User: The target is a bacterial protein annotated as an (S)-ureidoglycine aminohydrolase cupin domain-containing protein, and the chain here may be only one domain of it. The binder is a 69-residue minibinder.
Target sequence: MNISSIIPIGREGRTAFVPPLDSYQILSDSWIEQEFHSLRTRSSQVTVGYWTGEPGRVRIEPWPYTEVCVIKAGRVAVVDSDGRQREFGPGDSFIVPKGFVGEWVTLEPAAKVFIAVE
Starting binder: NPMLAPFKSLEEILEHAQQQIEDGEPEEALQLTIVAKSKAEDEGEDADSPAMNKLRAAIKAAQDAVKAQ

A model of the two together, with the target as the first chain:
């Protein structure tokens, strides 16, 4: 196995993918996001990629996978069903566990590396 | 990008996306407009440019059409 087996994570050379809209409820006037997948396992149990989004808010009930997020740019927040929130900015890393019920808020134009484990 | 190769301009892409919505293909319109916006970003288009704003409006129109199905 050599250097050609190393897979960069990012948007370069990849087609934007849009998550299915029936996956969440859009709470803002619009919701603009896209994913660039670096790795999807044969069973799709694991997806590794890069995400960008514009300011907006969605409700997800529930998160369908455990998601590791590493924020590369901008600011985002996760809000629980009680309205408590946590905000994350560049350099922050966090996990949203599968089954979490709440909101994702893109507070300003943002980017993240993510790993989704089903 | 192969999806964008048939088109010579942003205006052609936007017209095609609108036609896709009218033809009952709003999911295809959404994918086309997102890919077009992604390419514009890769080419250095300013986030607040008229072109970018047109793409956002087209994306919203496609999203609304998907949700209306």
């Amino acid at each position: 196995m050599n250097i050609s087996s190393i897979i960069p994570i990012g948007r370069e050379g990849r087609t934007a993918f849009v998550p299915p809209l029936d996956s969440y409820q859009i709470l803002s006037d619009s919701w603009i996001e896209q994913e660039f997948h670096s790795l999807r396992t044969r069973s799709s149990q694991v997806t590794v990629g890069y995400w960008t989004g514009e300011p907006g808010r969605v409700r997800i009930e529930p998160w369908p996978y455990t998601e590791v997020c590493v924020i590369k740019a901008g600011r985002v927040a996760v809000v629980d069903s009680d309205g408590r929130q946590r905000e994350f900015g560049p350099g922050d890393s966090f996990i949203v566990p599968k089954g979490f019920v709440g909101e994702w808020v893109t507070l300003e134009p943002a980017a993240k590396v993510f790993i989704a484990v089903e | 990008n192969p999806m964008l190769a048939p088109f010579k301009s942003l205006e052609e892409i936007l017209e095609h996306a609108q036609q896709q919505i009218e033809d009952g293909e709003p999911e295809e319109a959404l994918q086309l407009t997102i890919v077009a916006k992604s390419k514009a970003e890769d080419e250095g288009e300013d986030a607040d440019s008229p072109a970018m704003n047109k793409l956002r409006a087209a994306i919203k129109a496609a999203q609304d059409a998907v949700k209306a199905q």
What does the site look like, and how does the starting design sit on it?

Reply: The site mixes charge with greasy patches. On the target, R11 is positive and E54 negative, while L21, I26 and I32 offer hydrophobic surface, as does V18. The binder uses helices 2 and 3. From helix 2, E41 and D42 pair with target R11, K37 pairs with target E54, and I34 lies against target V18. From helix 3, R56 also pairs with target E54, I59 covers target I32, and V66 and K67 reach target L21 and I26. Everything here, structures and outcomes alike, is computed; no binding has been measured.

User: Take K67E first. K67 is near the end of helix 3. What happens to binding in this variant?

Reply: It is predicted to go down, by a large margin. In the working design, K67 rests against target I26. With E67, the model finds no placement it can trust, so that contact can't be counted on. A likely reason is that a shorter, negatively charged side chain suits a greasy residue less well than lysine's long hydrocarbon stretch. The working design keeps K67.

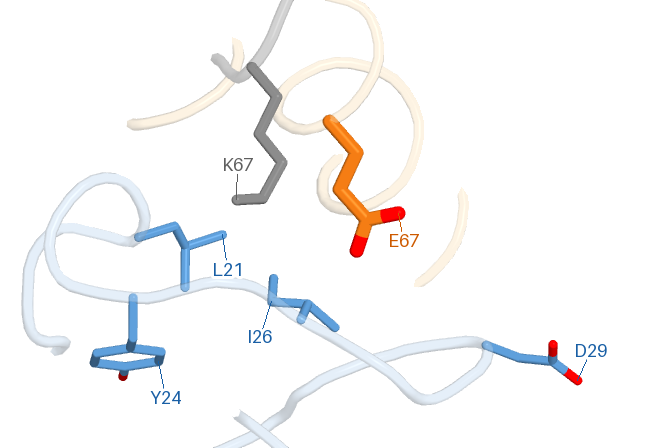
Close-up of K67E, with the old side chain in gray, the new one in orange and target residues L21, Y24, I26 and D29 in blue. In every panel, a dashed line is a polar contact in that particular model; the text follows the consensus of the predictions, so the two can differ.

User: Next trial, N1K, in the loop at the very start of the binder. Is this variant a stronger binder than the working design?

Reply: No, it is predicted to be about equivalent. N1 hydrogen-bonds to target T15, whereas K1 makes only glancing contact with target R14 and T15. The model also loses a hydrogen bond elsewhere, from binder K60 to the backbone of target D29. Those losses would suggest weaker binding, so the contacts don't explain the level result. N1 stays in the working design.

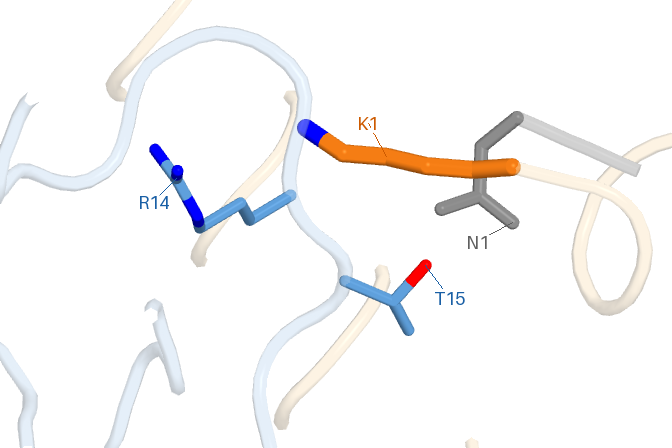
Close-up of N1K beside target residues R14 and T15.

User: Now S38E, in helix 2. Would this mutation impair recognition of the target?

Reply: Yes, recognition is predicted to be badly impaired. S38 makes two hydrogen bonds to target R11, one from its backbone and one from its side chain. E38 leaves the model without a dependable pose. Glutamate's negative charge ought to suit an arginine, so charge alone doesn't account for the loss; its greater bulk may. The working design keeps S38.

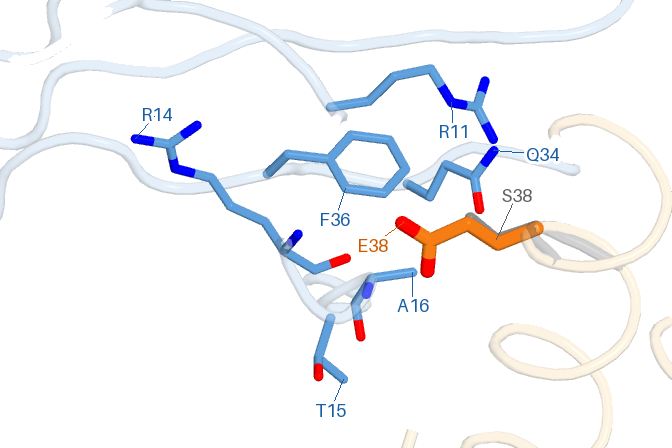
S38E laid onto the earlier design's pose, with target residues R11, R14, T15, A16, Q34 and F36.

User: The same position again, with an aromatic ring: S38Y. What happens to binding?

Reply: It is expected to drop sharply. The serine's paired hydrogen bonds to target R11 are again at stake, and the model can't place the tyrosine variant reliably. Tyrosine has a hydroxyl, as serine does, but carries it on a large ring, so size is again the plausible problem. S38 remains.

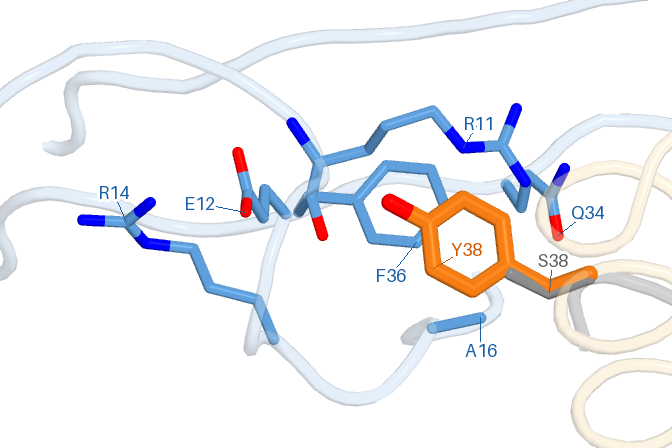
S38Y laid onto the earlier design's pose, with target residues R11, E12, R14, A16, Q34 and F36.

User: K37A, one position earlier in helix 2. Is it a stronger binder than the working design?

Reply: No, it is predicted to be far weaker. K37 does two jobs: it forms a salt bridge with target E54 and lies along target I32. Once it is alanine, no convincing pose emerges. The simplest inference is that alanine has no positive charge to offer E54. The working design keeps K37.

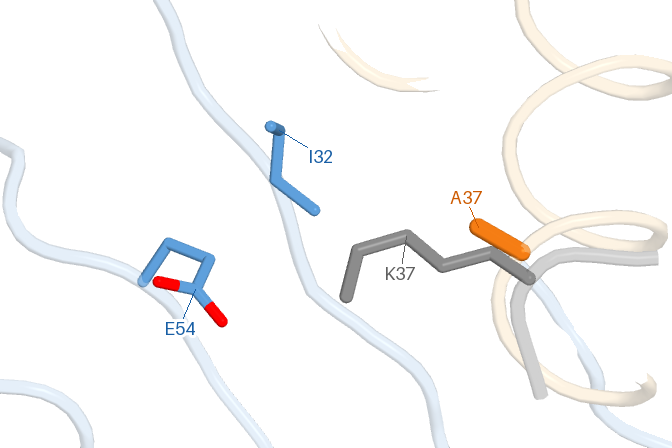
Close-up of K37A beside target residues I32 and E54.

User: Back to position 38 with S38Q, which is polar but uncharged. Would it impair recognition?

Reply: Yes, and the predicted loss is large. Glutamine can form hydrogen bonds, yet the model doesn't settle on a pose that would keep the serine's links to target R11. Since glutamine is polar and neutral, as serine is, its extra length is the likelier fault. S38 stays.

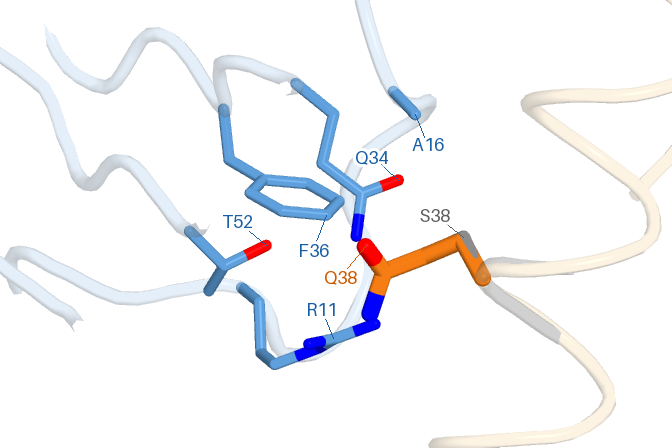
S38Q laid onto the earlier design's pose, with target residues R11, A16, Q34, F36 and T52.

User: I59V, in the middle of helix 3, trims a single carbon. What happens to binding?

Reply: It likely goes down; the predicted loss is clear, though not among the largest. I59 sits against target I32, one hydrophobic side chain on another. Valine keeps the greasy character but is smaller, and the model is no longer sure of the pose. Perhaps the shorter side chain covers I32 less fully. I59 is retained.

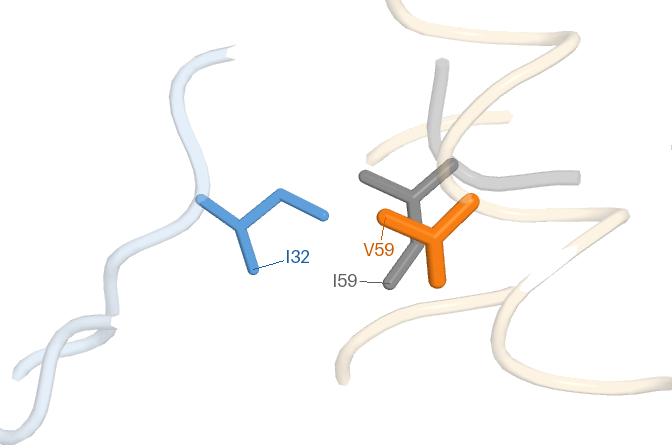
Close-up of I59V beside target residue I32.

User: D42Q, towards the end of helix 2. Is that variant the stronger binder?

Reply: No, it is predicted to be much weaker. D42 forms a salt bridge with target R11. Glutamine is polar but neutral, so it can't make that charge pair, and the model gives no trustworthy pose for it. This suggests that polarity is no substitute for negative charge here. The working design keeps D42.

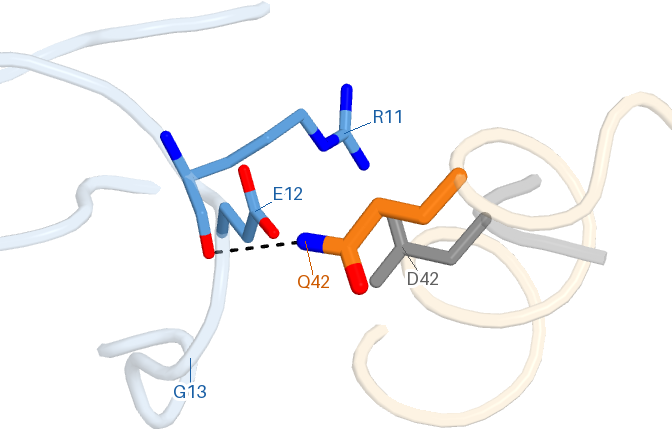
Close-up of D42Q beside target residues R11, E12 and G13.

User: K37S puts a small polar residue where K37A put a small greasy one. Would it impair recognition?

Reply: Yes, severely, according to the prediction. The lysine's salt bridge with target E54 and its contact with target I32 are both in question again, because the serine variant has no well-defined pose. Serine's hydroxyl is no replacement for a long, positively charged side chain, which probably explains why it fares no better than alanine. K37 stays.

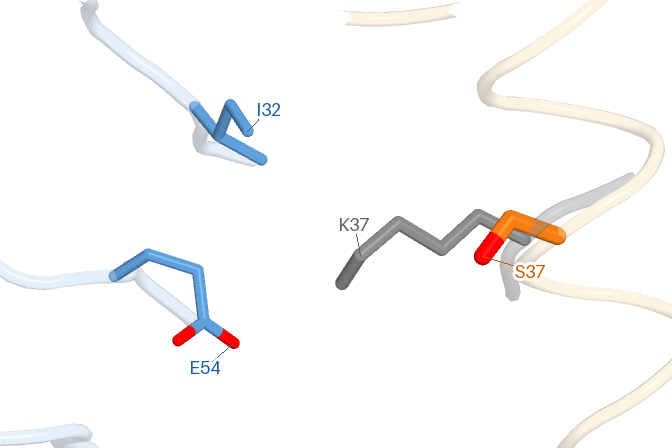
Close-up of K37S beside target residues I32 and E54.

User: V66I, near the end of helix 3, adds one carbon. What happens to binding?

Reply: It likely goes up, by a clear margin. V66 touches target L21, and I66 touches the same residue, so the list of contacts at this position doesn't change. The gain may come from the larger hydrophobic side chain covering more of that leucine. I66 is carried forward into the working design.

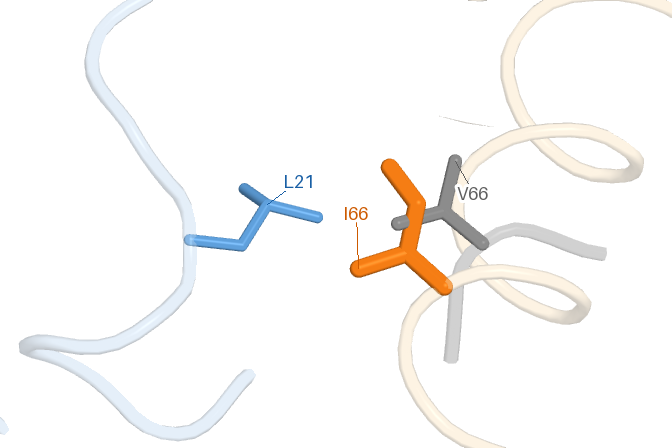
Close-up of V66I beside target residue L21.

User: E27Q, at the start of helix 2, removes a negative charge. Is it stronger than the working design?

Reply: Yes, it is predicted to be stronger. Neither E27 nor Q27 has a lasting contact with the target. The one recorded change is at a distance, where binder K67 now also rests on target L21. How a mutation at position 27 would bring that about isn't clear from the contacts, so the cause stays open. Q27 joins I66 in the working design.

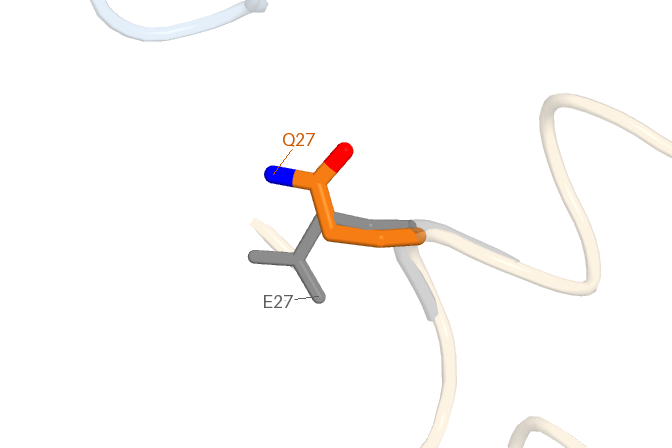
Close-up of E27Q, with no target residue close enough to be drawn.

User: I34V, in the middle of helix 2, trims a carbon, as I59V did. Would it impair recognition?

Reply: No, recognition is predicted to improve, and by a lot. I34 lies against target V18, and V34 does the same. Elsewhere, binder Q63 picks up contact with target I26. Valine is the smaller residue, so it may simply fit better beside V18, but the contacts don't account for so large a gain. V34 is carried forward, alongside Q27 and I66.

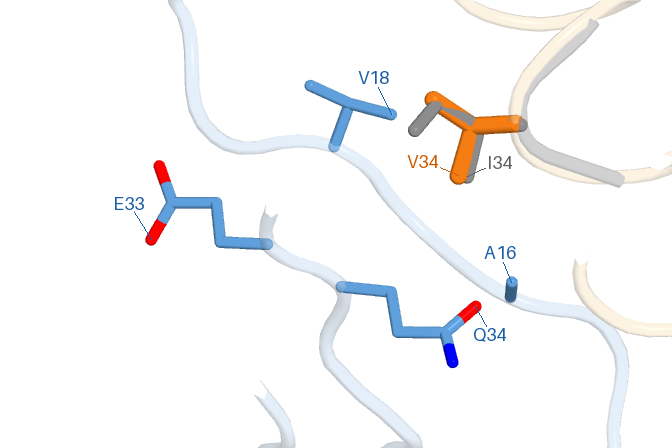
Close-up of I34V beside target residues A16, V18, E33 and Q34.

User: R56D, early in helix 3, swaps a positive charge for a negative one. What happens to binding?

Reply: It is predicted to fall steeply. R56 forms a salt bridge with target E54 and also lies against target I32. Aspartate would set one negative charge facing another, which is the probable reason the model can't find a firm pose. The working design keeps R56.

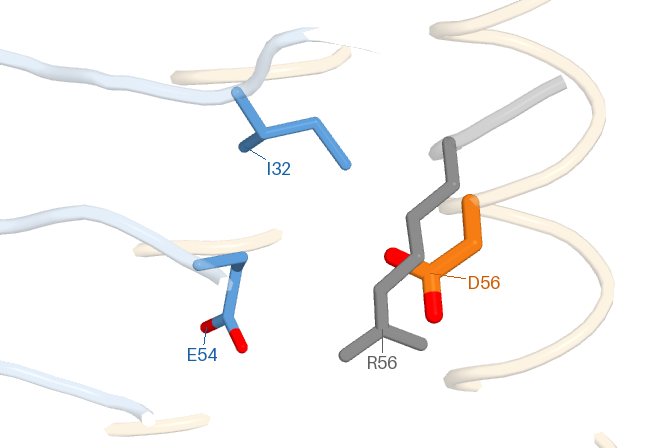
Close-up of R56D beside target residues I32 and E54.

User: Position 38 once more, now with the largest side chain of all: S38W. Is it a stronger binder?

Reply: No, it is predicted to be far weaker. As before, the serine's two hydrogen bonds to target R11 are what is at risk, and the tryptophan variant yields no reliable pose. Acidic, neutral and aromatic replacements have now all failed here. What they share is being larger than serine, so bulk remains the best inference. S38 stays.

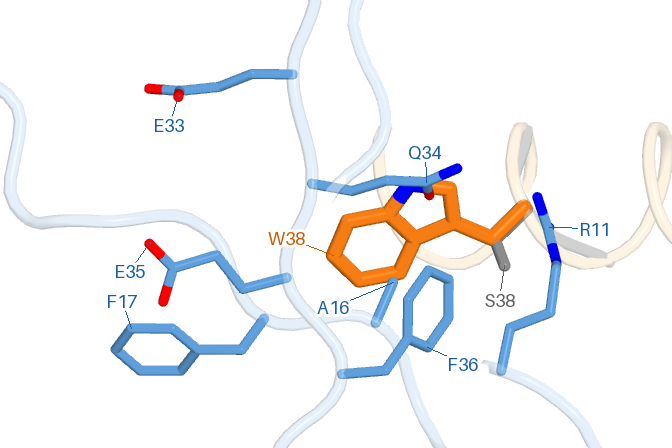
S38W laid onto the earlier design's pose, with target residues R11, A16, F17, E33, Q34, E35 and F36.

User: I59R replaces the helix 3 isoleucine with a long, charged residue. Would it impair recognition?

Reply: Yes, and the predicted damage is large, greater than for I59V. I59 covers target I32; with arginine there, the model loses confidence in the pose. A positive charge is probably a poor partner for a hydrophobic isoleucine. I59 is kept.

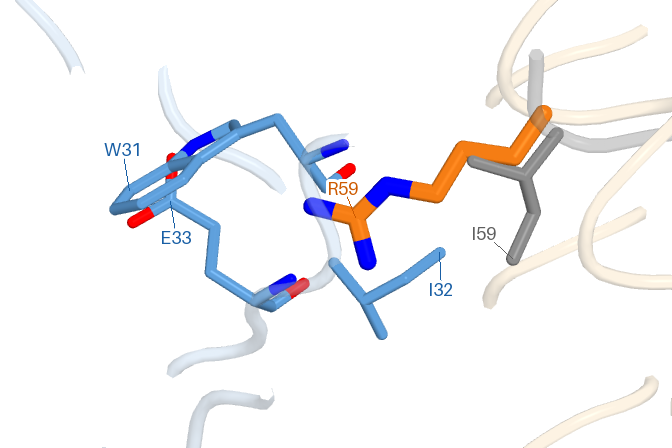
I59R laid onto the earlier design's pose, with target residues W31, I32 and E33.

User: E25N, in the loop just before helix 2. What happens to binding?

Reply: It likely stays put. Neither E25 nor N25 has a steady contact with the target, which fits a prediction of no real change. The working design keeps E25.

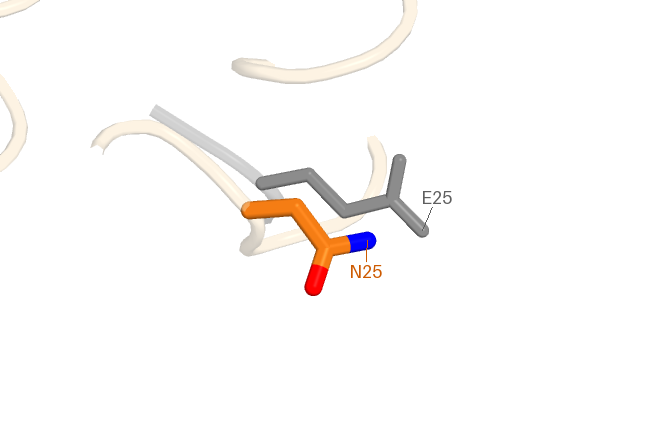
Close-up of E25N, with no target residue close enough to be drawn.

User: Which design comes out best, then?

Reply: The one carrying V66I, E27Q and I34V together. It is predicted to bind far better than the starting design, and its modelled interface is confident.
Final binder: NPMLAPFKSLEEILEHAQQQIEDGEPQEALQLTVVAKSKAEDEGEDADSPAMNKLRAAIKAAQDAIKAQ

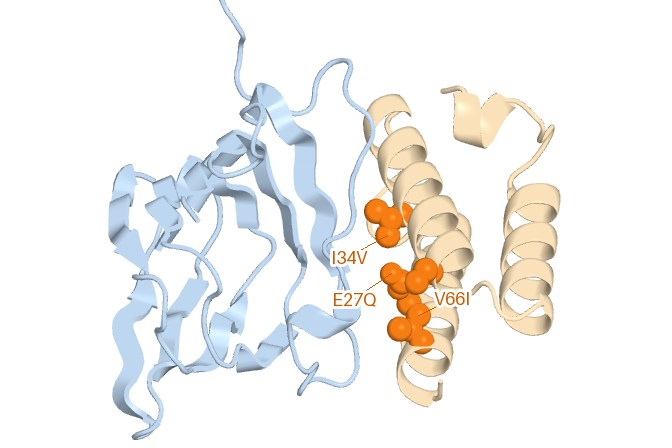
The whole final complex, with the target in pale blue, the binder in pale orange and the side chains that differ from the start as orange spheres.

User: What does this target want from a binder?

Reply: The predictions favor matching its charges first. Target R11 calls for an acid at position 42, where neutral glutamine fails. E41 also pairs with R11, but it was never varied. Target E54 calls for positive side chains: K37, which neither alanine nor serine can replace, and R56, where aspartate fails.

Position 38 should stay small. Serine bonds to target R11, and all four larger replacements are predicted to do far worse, whatever their chemistry.

The greasy contacts depend on size as well as character. Position 59, over target I32, favors isoleucine over valine and rejects arginine. Position 66, on target L21, favors isoleucine over valine, yet position 34, beside target V18, favors valine over isoleucine. So filling every hydrophobic spot with the largest side chain is not a safe rule. Position 67 favors lysine over glutamate; in the final model it touches target L21 and I26 and hydrogen-bonds to the backbone of Y24.

Away from these contacts, the picture is less certain. Position 27 favors glutamine over glutamate for no visible reason, while the single changes tried at positions 1 and 25 make little predicted difference. L30, Q31, K60 and Q63 also touch the target in the final model, but none was varied, so their importance is untested even in prediction.